# Side-chain changes in a minibinder against a DUF4166 domain-containing protein

Target, a DUF4166 domain-containing protein: MNLPLFRRLLGQDIEALAPTLRQAHDATETQRWTGTAVVTRSRNPIAILLCLMLKLPAPGTNIPVTVVFERRRDGERWRRTFAGRSYHSDFISKSGLIVERMGPTTNIFCLSIKEGKLCFSLIGFRFLGIPLPAWLRPRCPAIEREEAGRFVFDVPVSIPWLGFVIRYTGSMELIDD

Starting binder: NLQEKIIEQFIKLMATFFKIVQVLEELQESEDDEEEYEARIEELEKYVEEFWELLKEFIKLLKKANNN

Here is the predicted structure of the unmutated complex.
Amino acid sequence: MNLPLFRRLLGQDIEALAPTLRQAHDATETQRWTGTAVVTRSRNPIAILLCLMLKLPAPGTNIPVTVVFERRRDGERWRRTFAGRSYHSDFISKSGLIVERMGPTTNIFCLSIKEGKLCFSLIGFRFLGIPLPAWLRPRCPAIEREEAGRFVFDVPVSIPWLGFVIRYTGSMELIDD
Amino acid sequence: NLQEKIIEQFIKLMATFFKIVQVLEELQESEDDEEEYEARIEELEKYVEEFWELLKEFIKLLKKANNN
């Protein structure tokens, strides 16, 4: 029996998630969520270059966003669309951790649940397959939460020697096909 | 000549890399002029896209050389 990725990792703890988050992560069908986001980006030239090389979204307010959760035997693919530009991440579990592959990066997160929120803590990072030491590793304390029945995400990214790089915040609702 | 094409492509990559470095310096110096700053961002994005395209073609040429 193939349980959803986040159900397999969190077990019964997934039931502590706010209802909207559980609707997203404890499902076996492909889901589409739509809403708006705010993207803020550092004005530091090195941070901008990194964002452009990884083709991350341009900064803006009230940006239309669509997220499609595609369920797979071994994990999930998240297709994110910001203002018509699409990005995808492939998620799997390994040794009780979430492993996300996005472009040339591999992000290793530890999950926790606090007050109904899903919290991600980046504990490992690979670029082009090469693991980076902690002092070079990005910091990404991402949070998912529920607000007024909507799925809210807040994804801040910084690098210790560079500081703030980019932050995605937004809210979305499930589209019923 | 395949080797000549590889060398030419590498030179194009390096030229674009140095243009990126130059734009980064100009971006840092344009902090007080928002129109200039936005123009440098647009220029940087253009060169980054060019760099990716040149890199893809360079990799194709290297694969041809390995198969010969």
């Amino acid at each position: 029996m193939n349980l959803p990725l986040f159900r397999r990792l969190l077990g019964q703890d997934i039931e502590a998630l706010a209802p909207t988050l559980r609707q997203a992560h404890d499902a076996t069908e492909t889901q589409r969520w739509t809403g708006t986001a705010v993207v803020t980006r550092s004005r530091n030239p090195i941070a901008i270059l990194l964002c452009l090389m990884l083709k991350l979204p341009a900064p803006g307010t009230n940006i239309p966003v669509t997220v499609v959760f595609e369920r797979r035997r071994d994990g999930e693919r998240w297709r994110r669309t910001f203002a018509g530009r699409s990005y995808h991440s492939d998620f799997i579990s390994k040794s009780g951790l979430i492993v996300e592959r996005m472009g040339p990066t591999t992000n290793i997160f530890c999950l926790s649940i606090k007050e109904g929120k899903l919290c991600f803590s980046l504990i490992g990072f690979r670029f082009l397959g090469i693991p980076l030491p902690a002092w070079l590793r990005p910091r990404c304390p991402a949070i998912e939460r529920e607000e007024a029945g909507r799925f809210v995400f807040d994804v801040p990214v910084s690098i210790p020697w560079l500081g703030f790089v980019i932050r995605y915040t937004g809210s979305m609702e499930l589209i019923d096909d | 000549n395949l080797q000549e094409k590889i060398i030419e492509q590498f030179i194009k990559l390096m030229a674009t890399f140095f243009k990126i470095v130059q734009v980064l310096e100009e971006l840092q110096e344009s902090e007080d002029d928002e129109e200039e700053y936005e123009a440098r961002i647009e220029e940087l994005e253009k060169y980054v896209e060019e760099f990716w395209e040149l890199l893809k073609e360079f990799i194709k040429l290297l694969k041809k050389a390995n198969n010969n």

All structures and binding outcomes described here are computed, and none is measured.

## 1. I41A+V48L

In the starting binder, which serves as the reference until a design outperforms it, I41 rests against target I48, and V48 against target L52 and M53. Relative to the reference, I41A+V48L greatly lowers predicted affinity. The variant has no reliable placement on the target. Alanine may leave a gap or leucine may crowd its neighbours, but the two effects cannot be separated.

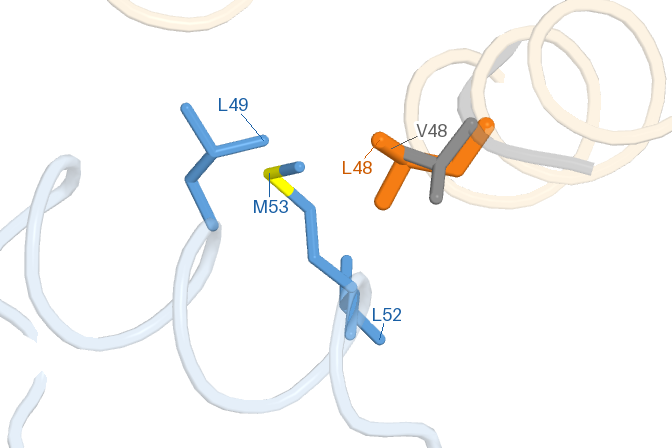
V48L laid onto the reference pose, with the old side chain gray, the new one orange, and target L49, L52 and M53 blue. Throughout, dashed lines are the polar contacts of just the one model drawn; a bond that most other predictions lack is treated as absent in the text.

## 2. L27E

Binder L27 lies against target P45. In the prediction, L27E seems to hurt binding badly, and no dependable complex emerges. A carboxylate is probably a poor partner for the nonpolar proline ring.

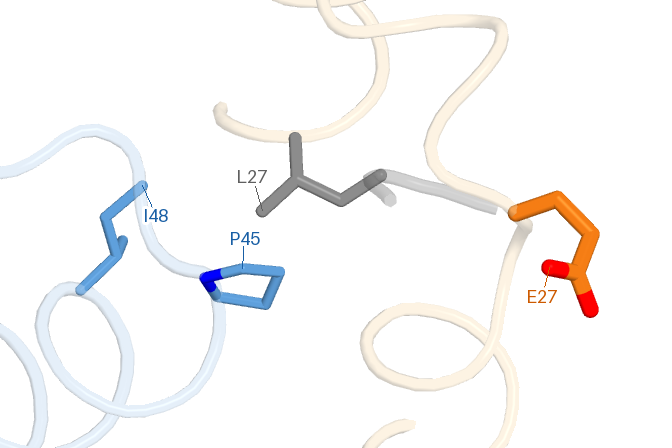
L27E laid onto the reference pose, beside target P45 and I48.

## 3. L27M

This change puts methionine in place of the same leucine at target P45. Under L27M, predicted binding is better, and the design becomes the reference. M27 keeps the proline contact and also reaches target I48. Its longer, flexible side chain likely covers more of this hydrophobic helix.

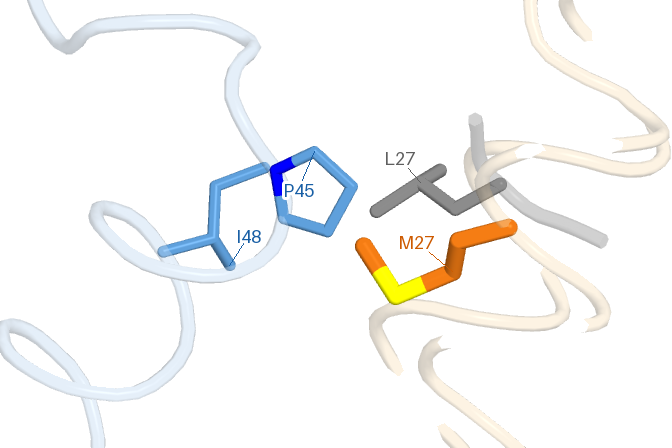
L27M with target P45 and I48.

## 4. M27L+L44V

Binder M27 touches target P45 and I48, while L44 touches target L49 and L52. By the model's reckoning, M27L+L44V is a much weaker binder than the reference. L27 retains only target I48, and V44 only target L52. Binder Q28 gains contact with target P45, but binder Y37 loses its hydrogen bond to the backbone of target R43. Undoing the previous gain probably explains part of the drop, and valine's shorter reach may add to it.

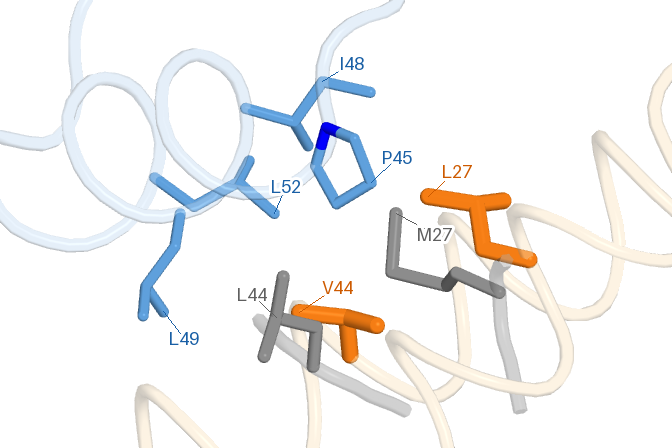
M27L+L44V with target P45, I48, L49 and L52.

## 5. E45D+V48I

Binder E45 contacts target L52 and forms a salt bridge with target R85, while V48 meets target L52 and M53. For the E45D+V48I variant, computed binding strength shrinks. D45 keeps the leucine contact but loses the bridge, and binder I48 adds target L49. Elsewhere, binder E49 forms a salt bridge with target K55, and binder I20 leaves target L49. Aspartate's shorter reach or a shift caused by the bulkier isoleucine could be responsible.

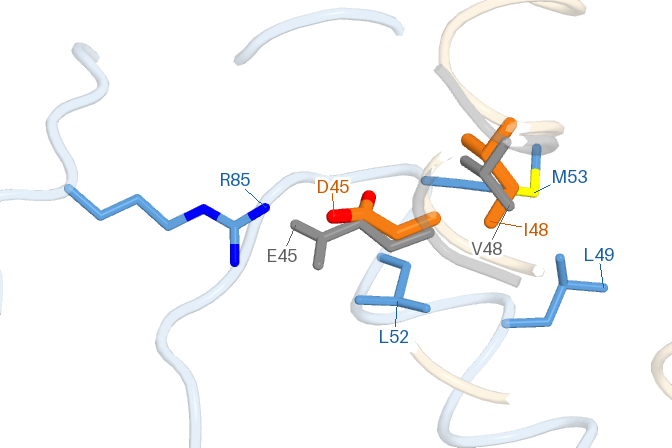
E45D+V48I with target L49, L52, M53 and R85.

## 6. I41V+W52M

Consider I41V+W52M. Binder I41 touches target I48, while W52 lies against target M53, P104, F127 and L128 and hydrogen-bonds to the M53 backbone. Predicted affinity is lowered relative to the reference. Both new residues keep the same packing partners, but methionine cannot replace the indole's hydrogen bond. That loss is a plausible cause, although the smaller valine may contribute.

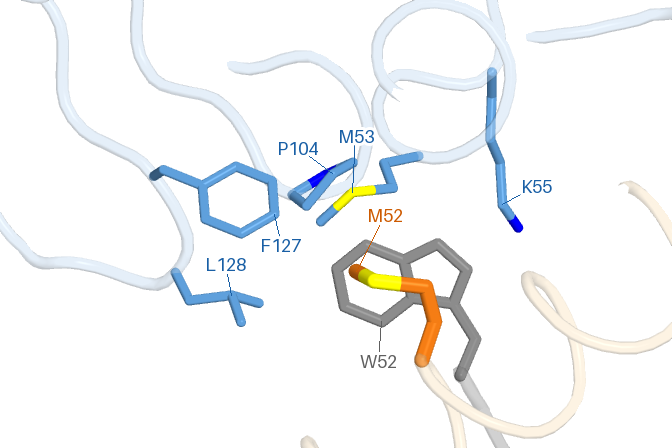
W52M with target M53, K55, P104, F127 and L128.

## 7. E34I+L44I

Binder E34 forms a salt bridge with target R43, and L44 sits against target L49 and L52. As modelled, E34I+L44I seems to hurt binding severely. The pose is too uncertain to assign contacts. Removing the arginine's charged partner may be costly, as may branching close to the backbone at binder position 44.

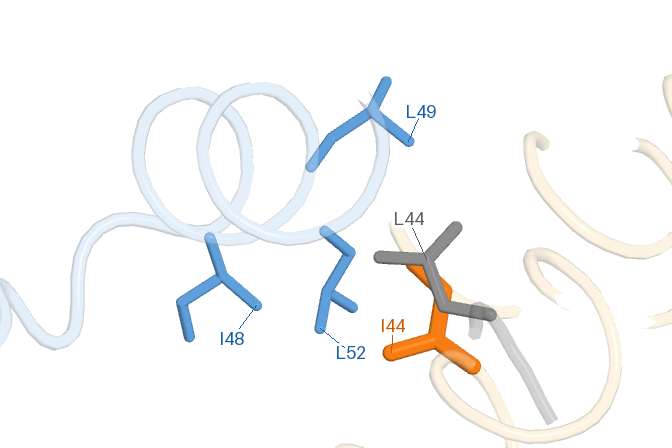
L44I with target I48, L49 and L52.

## 8. I41N+L44K

Binder I41 and L44 together cover target I48, L49 and L52. Under I41N+L44K, predicted binding is far worse, with no well-defined bound arrangement. An amide and a charged amine would presumably have to shed water against a surface that offers them little polar compensation.

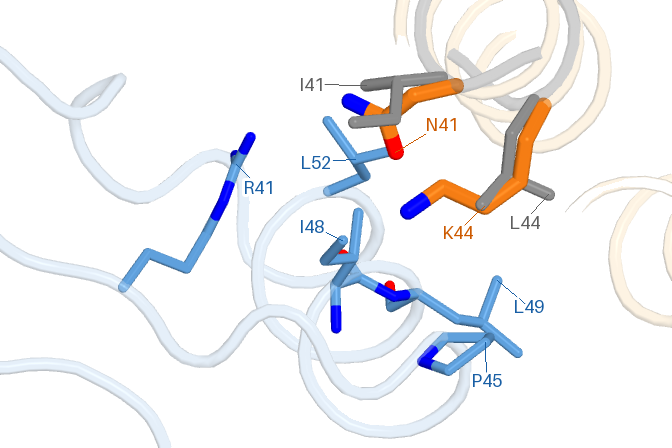
I41N+L44K laid onto the reference pose, near target R41, P45, I48, L49 and L52.

## 9. Q28E+I41M

Binder Q28 only grazes target P45, while I41 contacts target I48. The model rates Q28E+I41M a much weaker binder than the reference and cannot place it reliably. The added charge or the altered shape at position 41 could be at fault, and no contacts are available to distinguish them.

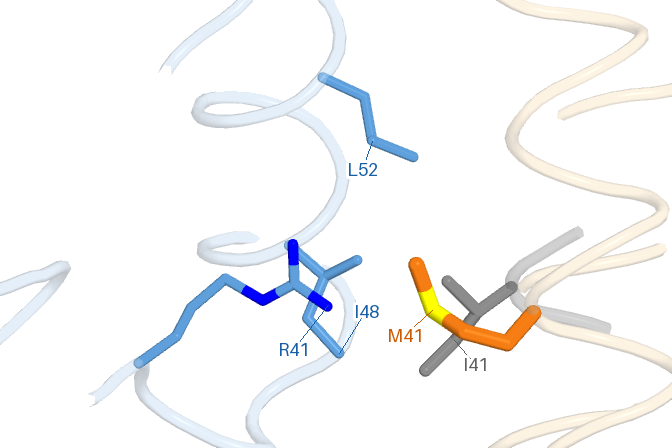
I41M with target R41, I48 and L52.

## 10. Y37W+F51W

Binder Y37 lies against target R43 and I48 and hydrogen-bonds to the R43 backbone, while F51 touches target M53. For the Y37W+F51W variant, predicted binding strength grows, and both changes join M27 in the new reference. The tryptophans keep the same packing partners, although the tyrosine's hydrogen bond is gone. Broader rings may bury more surface, but neither change can be credited alone.

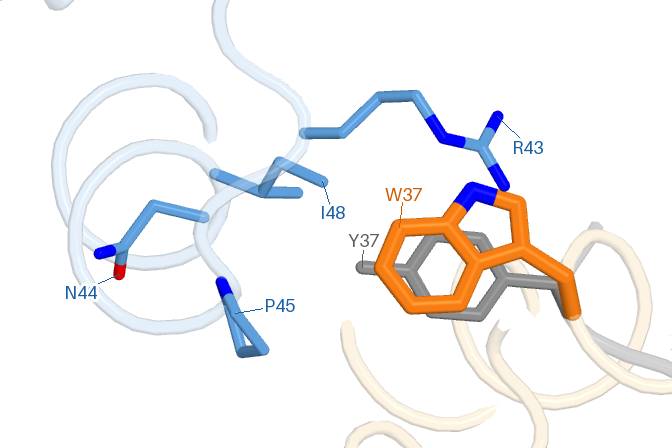
Y37W with target R43, N44, P45 and I48.

## 11. L24V

Consider L24V, at a binder leucine that contacts target P45 and L49. Predicted affinity is neither appreciably raised nor lowered, and the reference keeps L24. V24 holds both contacts, while binder Q28 gains target P45 and binder M27 loses target I48. Valine appears large enough to serve here.

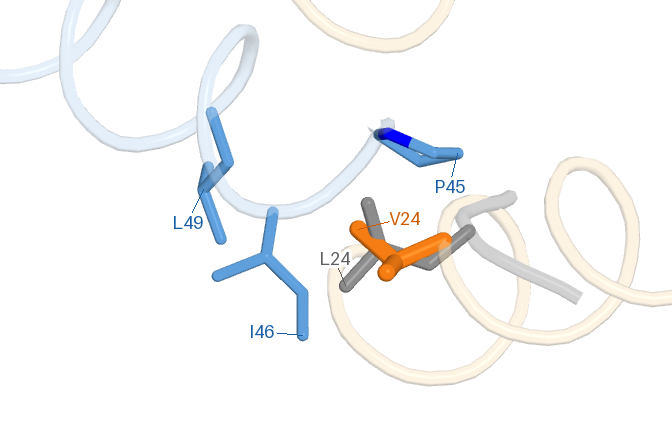
L24V with target P45, I46 and L49.

## 12. Q28E+L44D

Binder Q28 brushes target P45, and L44 nestles against target L49 and L52. Q28E+L44D seems to hurt computed binding greatly, leaving no trustworthy pose. A carboxylate facing two leucines is a likely cause, though Q28E, which is not tested alone, may share the blame.

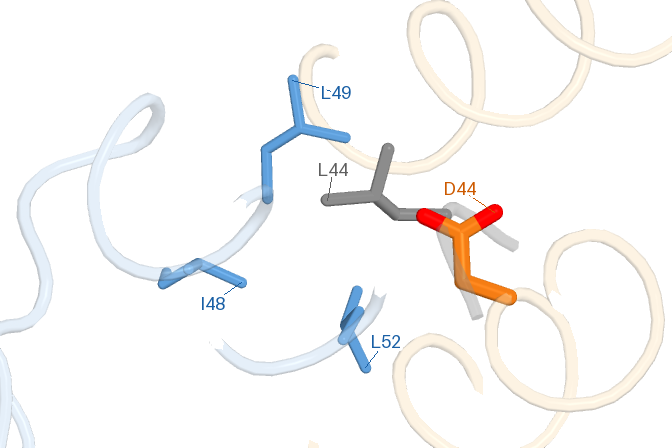
L44D with target I48, L49 and L52.

## 13. L55F

Binder L55 makes only marginal contact with target L128. Under L55F, predicted binding is essentially unaffected, and the change is not retained. F55 does settle against target L128, but this apparently peripheral contact seems to add little.

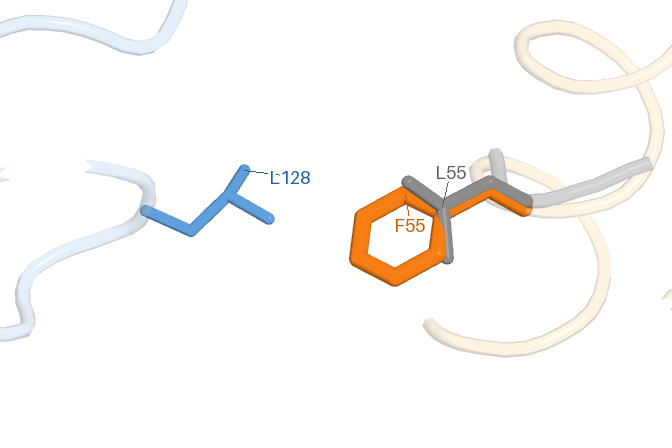
L55F with target L128.

## 14. E35K

Binder E35 has no persistent contact with the target. By the model's reckoning, E35K is about as good a binder as the reference, which stays in place. K35 also finds no lasting partner, which probably explains why the charge reversal is tolerated.

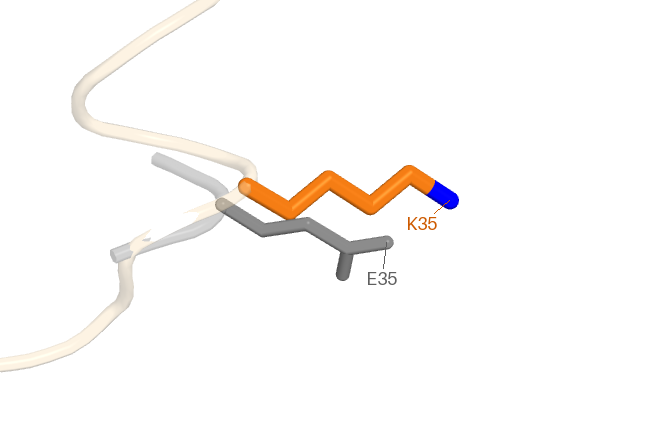
E35K, with no target residue close enough to be drawn.

## 15. L24R

Binder L24 rests on target P45 and L49. For the L24R variant, expected binding strength shrinks sharply, and the bound position becomes uncertain. A long, charged side chain likely fits poorly in a nonpolar site that accepts leucine or valine.

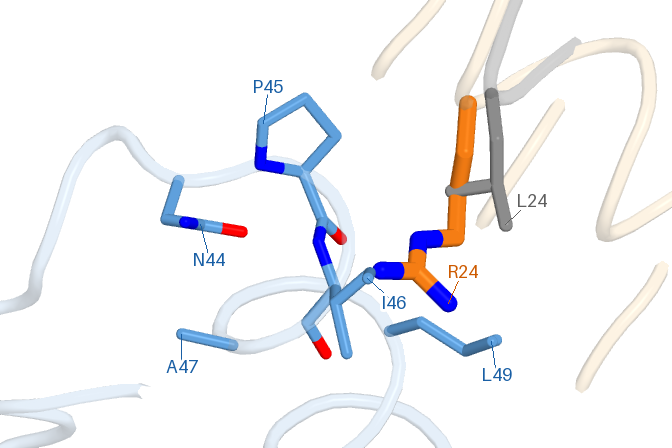
L24R laid onto the reference pose, near target N44, P45, I46, A47 and L49.

## 16. L44N

Consider L44N, which replaces the binder leucine facing target L49 and L52. Predicted affinity is greatly lowered, and no convincing complex forms. Asparagine is fairly close to leucine in size and shape, so this single change suggests that the position needs hydrophobicity.

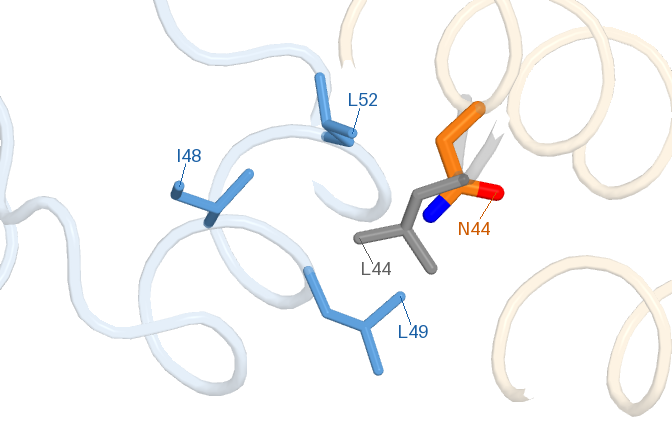
L44N with target I48, L49 and L52.

## 17. L24A+L55F

Binder L24 contacts target P45 and L49, while L55 just reaches target L128. In the prediction, L24A+L55F seems to hurt binding badly. A24 only skims target P45, F55 has no stable contact, and binder M27 loses target I48. Since L55F alone is neutral, the likely cause is that alanine, unlike valine, is too small to fill position 24.

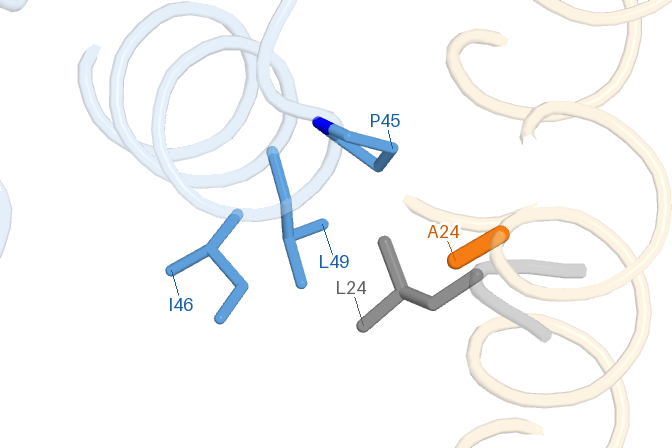
L24A with target P45, I46 and L49.

## 18. F58W

Binder F58 does not consistently touch the target. Under F58W, modelled binding is about the same, and the reference is unchanged. W58 likewise makes no sustained contact, so its larger ring presumably has nothing to bury against the target.

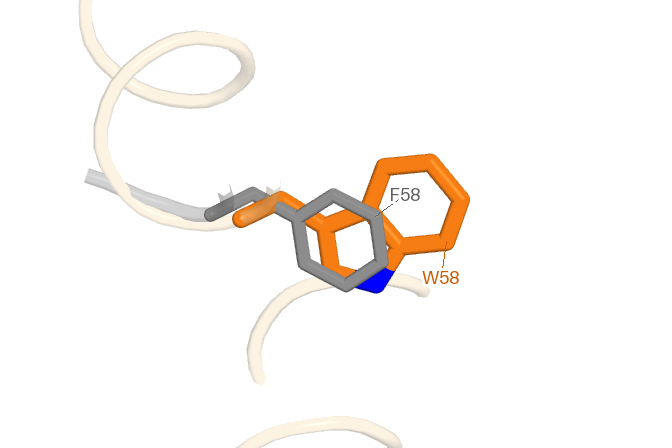
F58W, with no target residue near enough to be shown.

## Final design and the target's preferences

The best design is design 10, which carries L27M+Y37W+F51W. It is predicted to bind far better than the starting binder, and its interface is modelled with confidence.

Final binder: NLQEKIIEQFIKLMATFFKIVQVLEEMQESEDDEEEWEARIEELEKYVEEWWELLKEFIKLLKKANNN

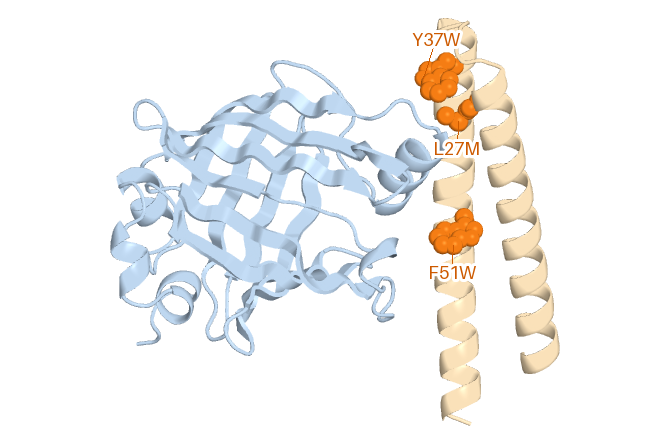
The whole final complex, with the target pale blue, the binder pale orange, and side chains that differ from the start as orange spheres.

The predictions favor a continuous hydrophobic face, built from two binder helices, over target P45, I48, L49, L52 and M53. On the binder's first helix, I20, L24 and M27 supply this face. Position 24 appears to need a medium-sized nonpolar residue such as leucine or valine, and position 27 does better with methionine than with leucine. On the second helix, I41, L44 and V48 form the centre. Every design altering these three is predicted to bind worse, although only L44N isolates a single position.

Large aromatics are favored on either side of that centre. Binder W37 covers target R43 and I48, and W51 covers target M53, with the benefit seen only for the pair. Binder W52 contacts target M53, P104 and L128 and donates a hydrogen bond to the M53 backbone.

At the edge, target R43 forms a salt bridge with binder E34 and a hydrogen bond with the backbone of binder E31, which suggests keeping polar partners there. Binder E45 still touches target L52, but its bridge to target R85 is absent from the final complex and may be dispensable.

The predictions argue against charge at binder positions 24 and 27, polar residues at 44, and trimming position 24 to alanine. Even conservative hydrophobic swaps in the centre deserve caution, while the changes tried at positions 35, 55 and 58 bring no predicted gain.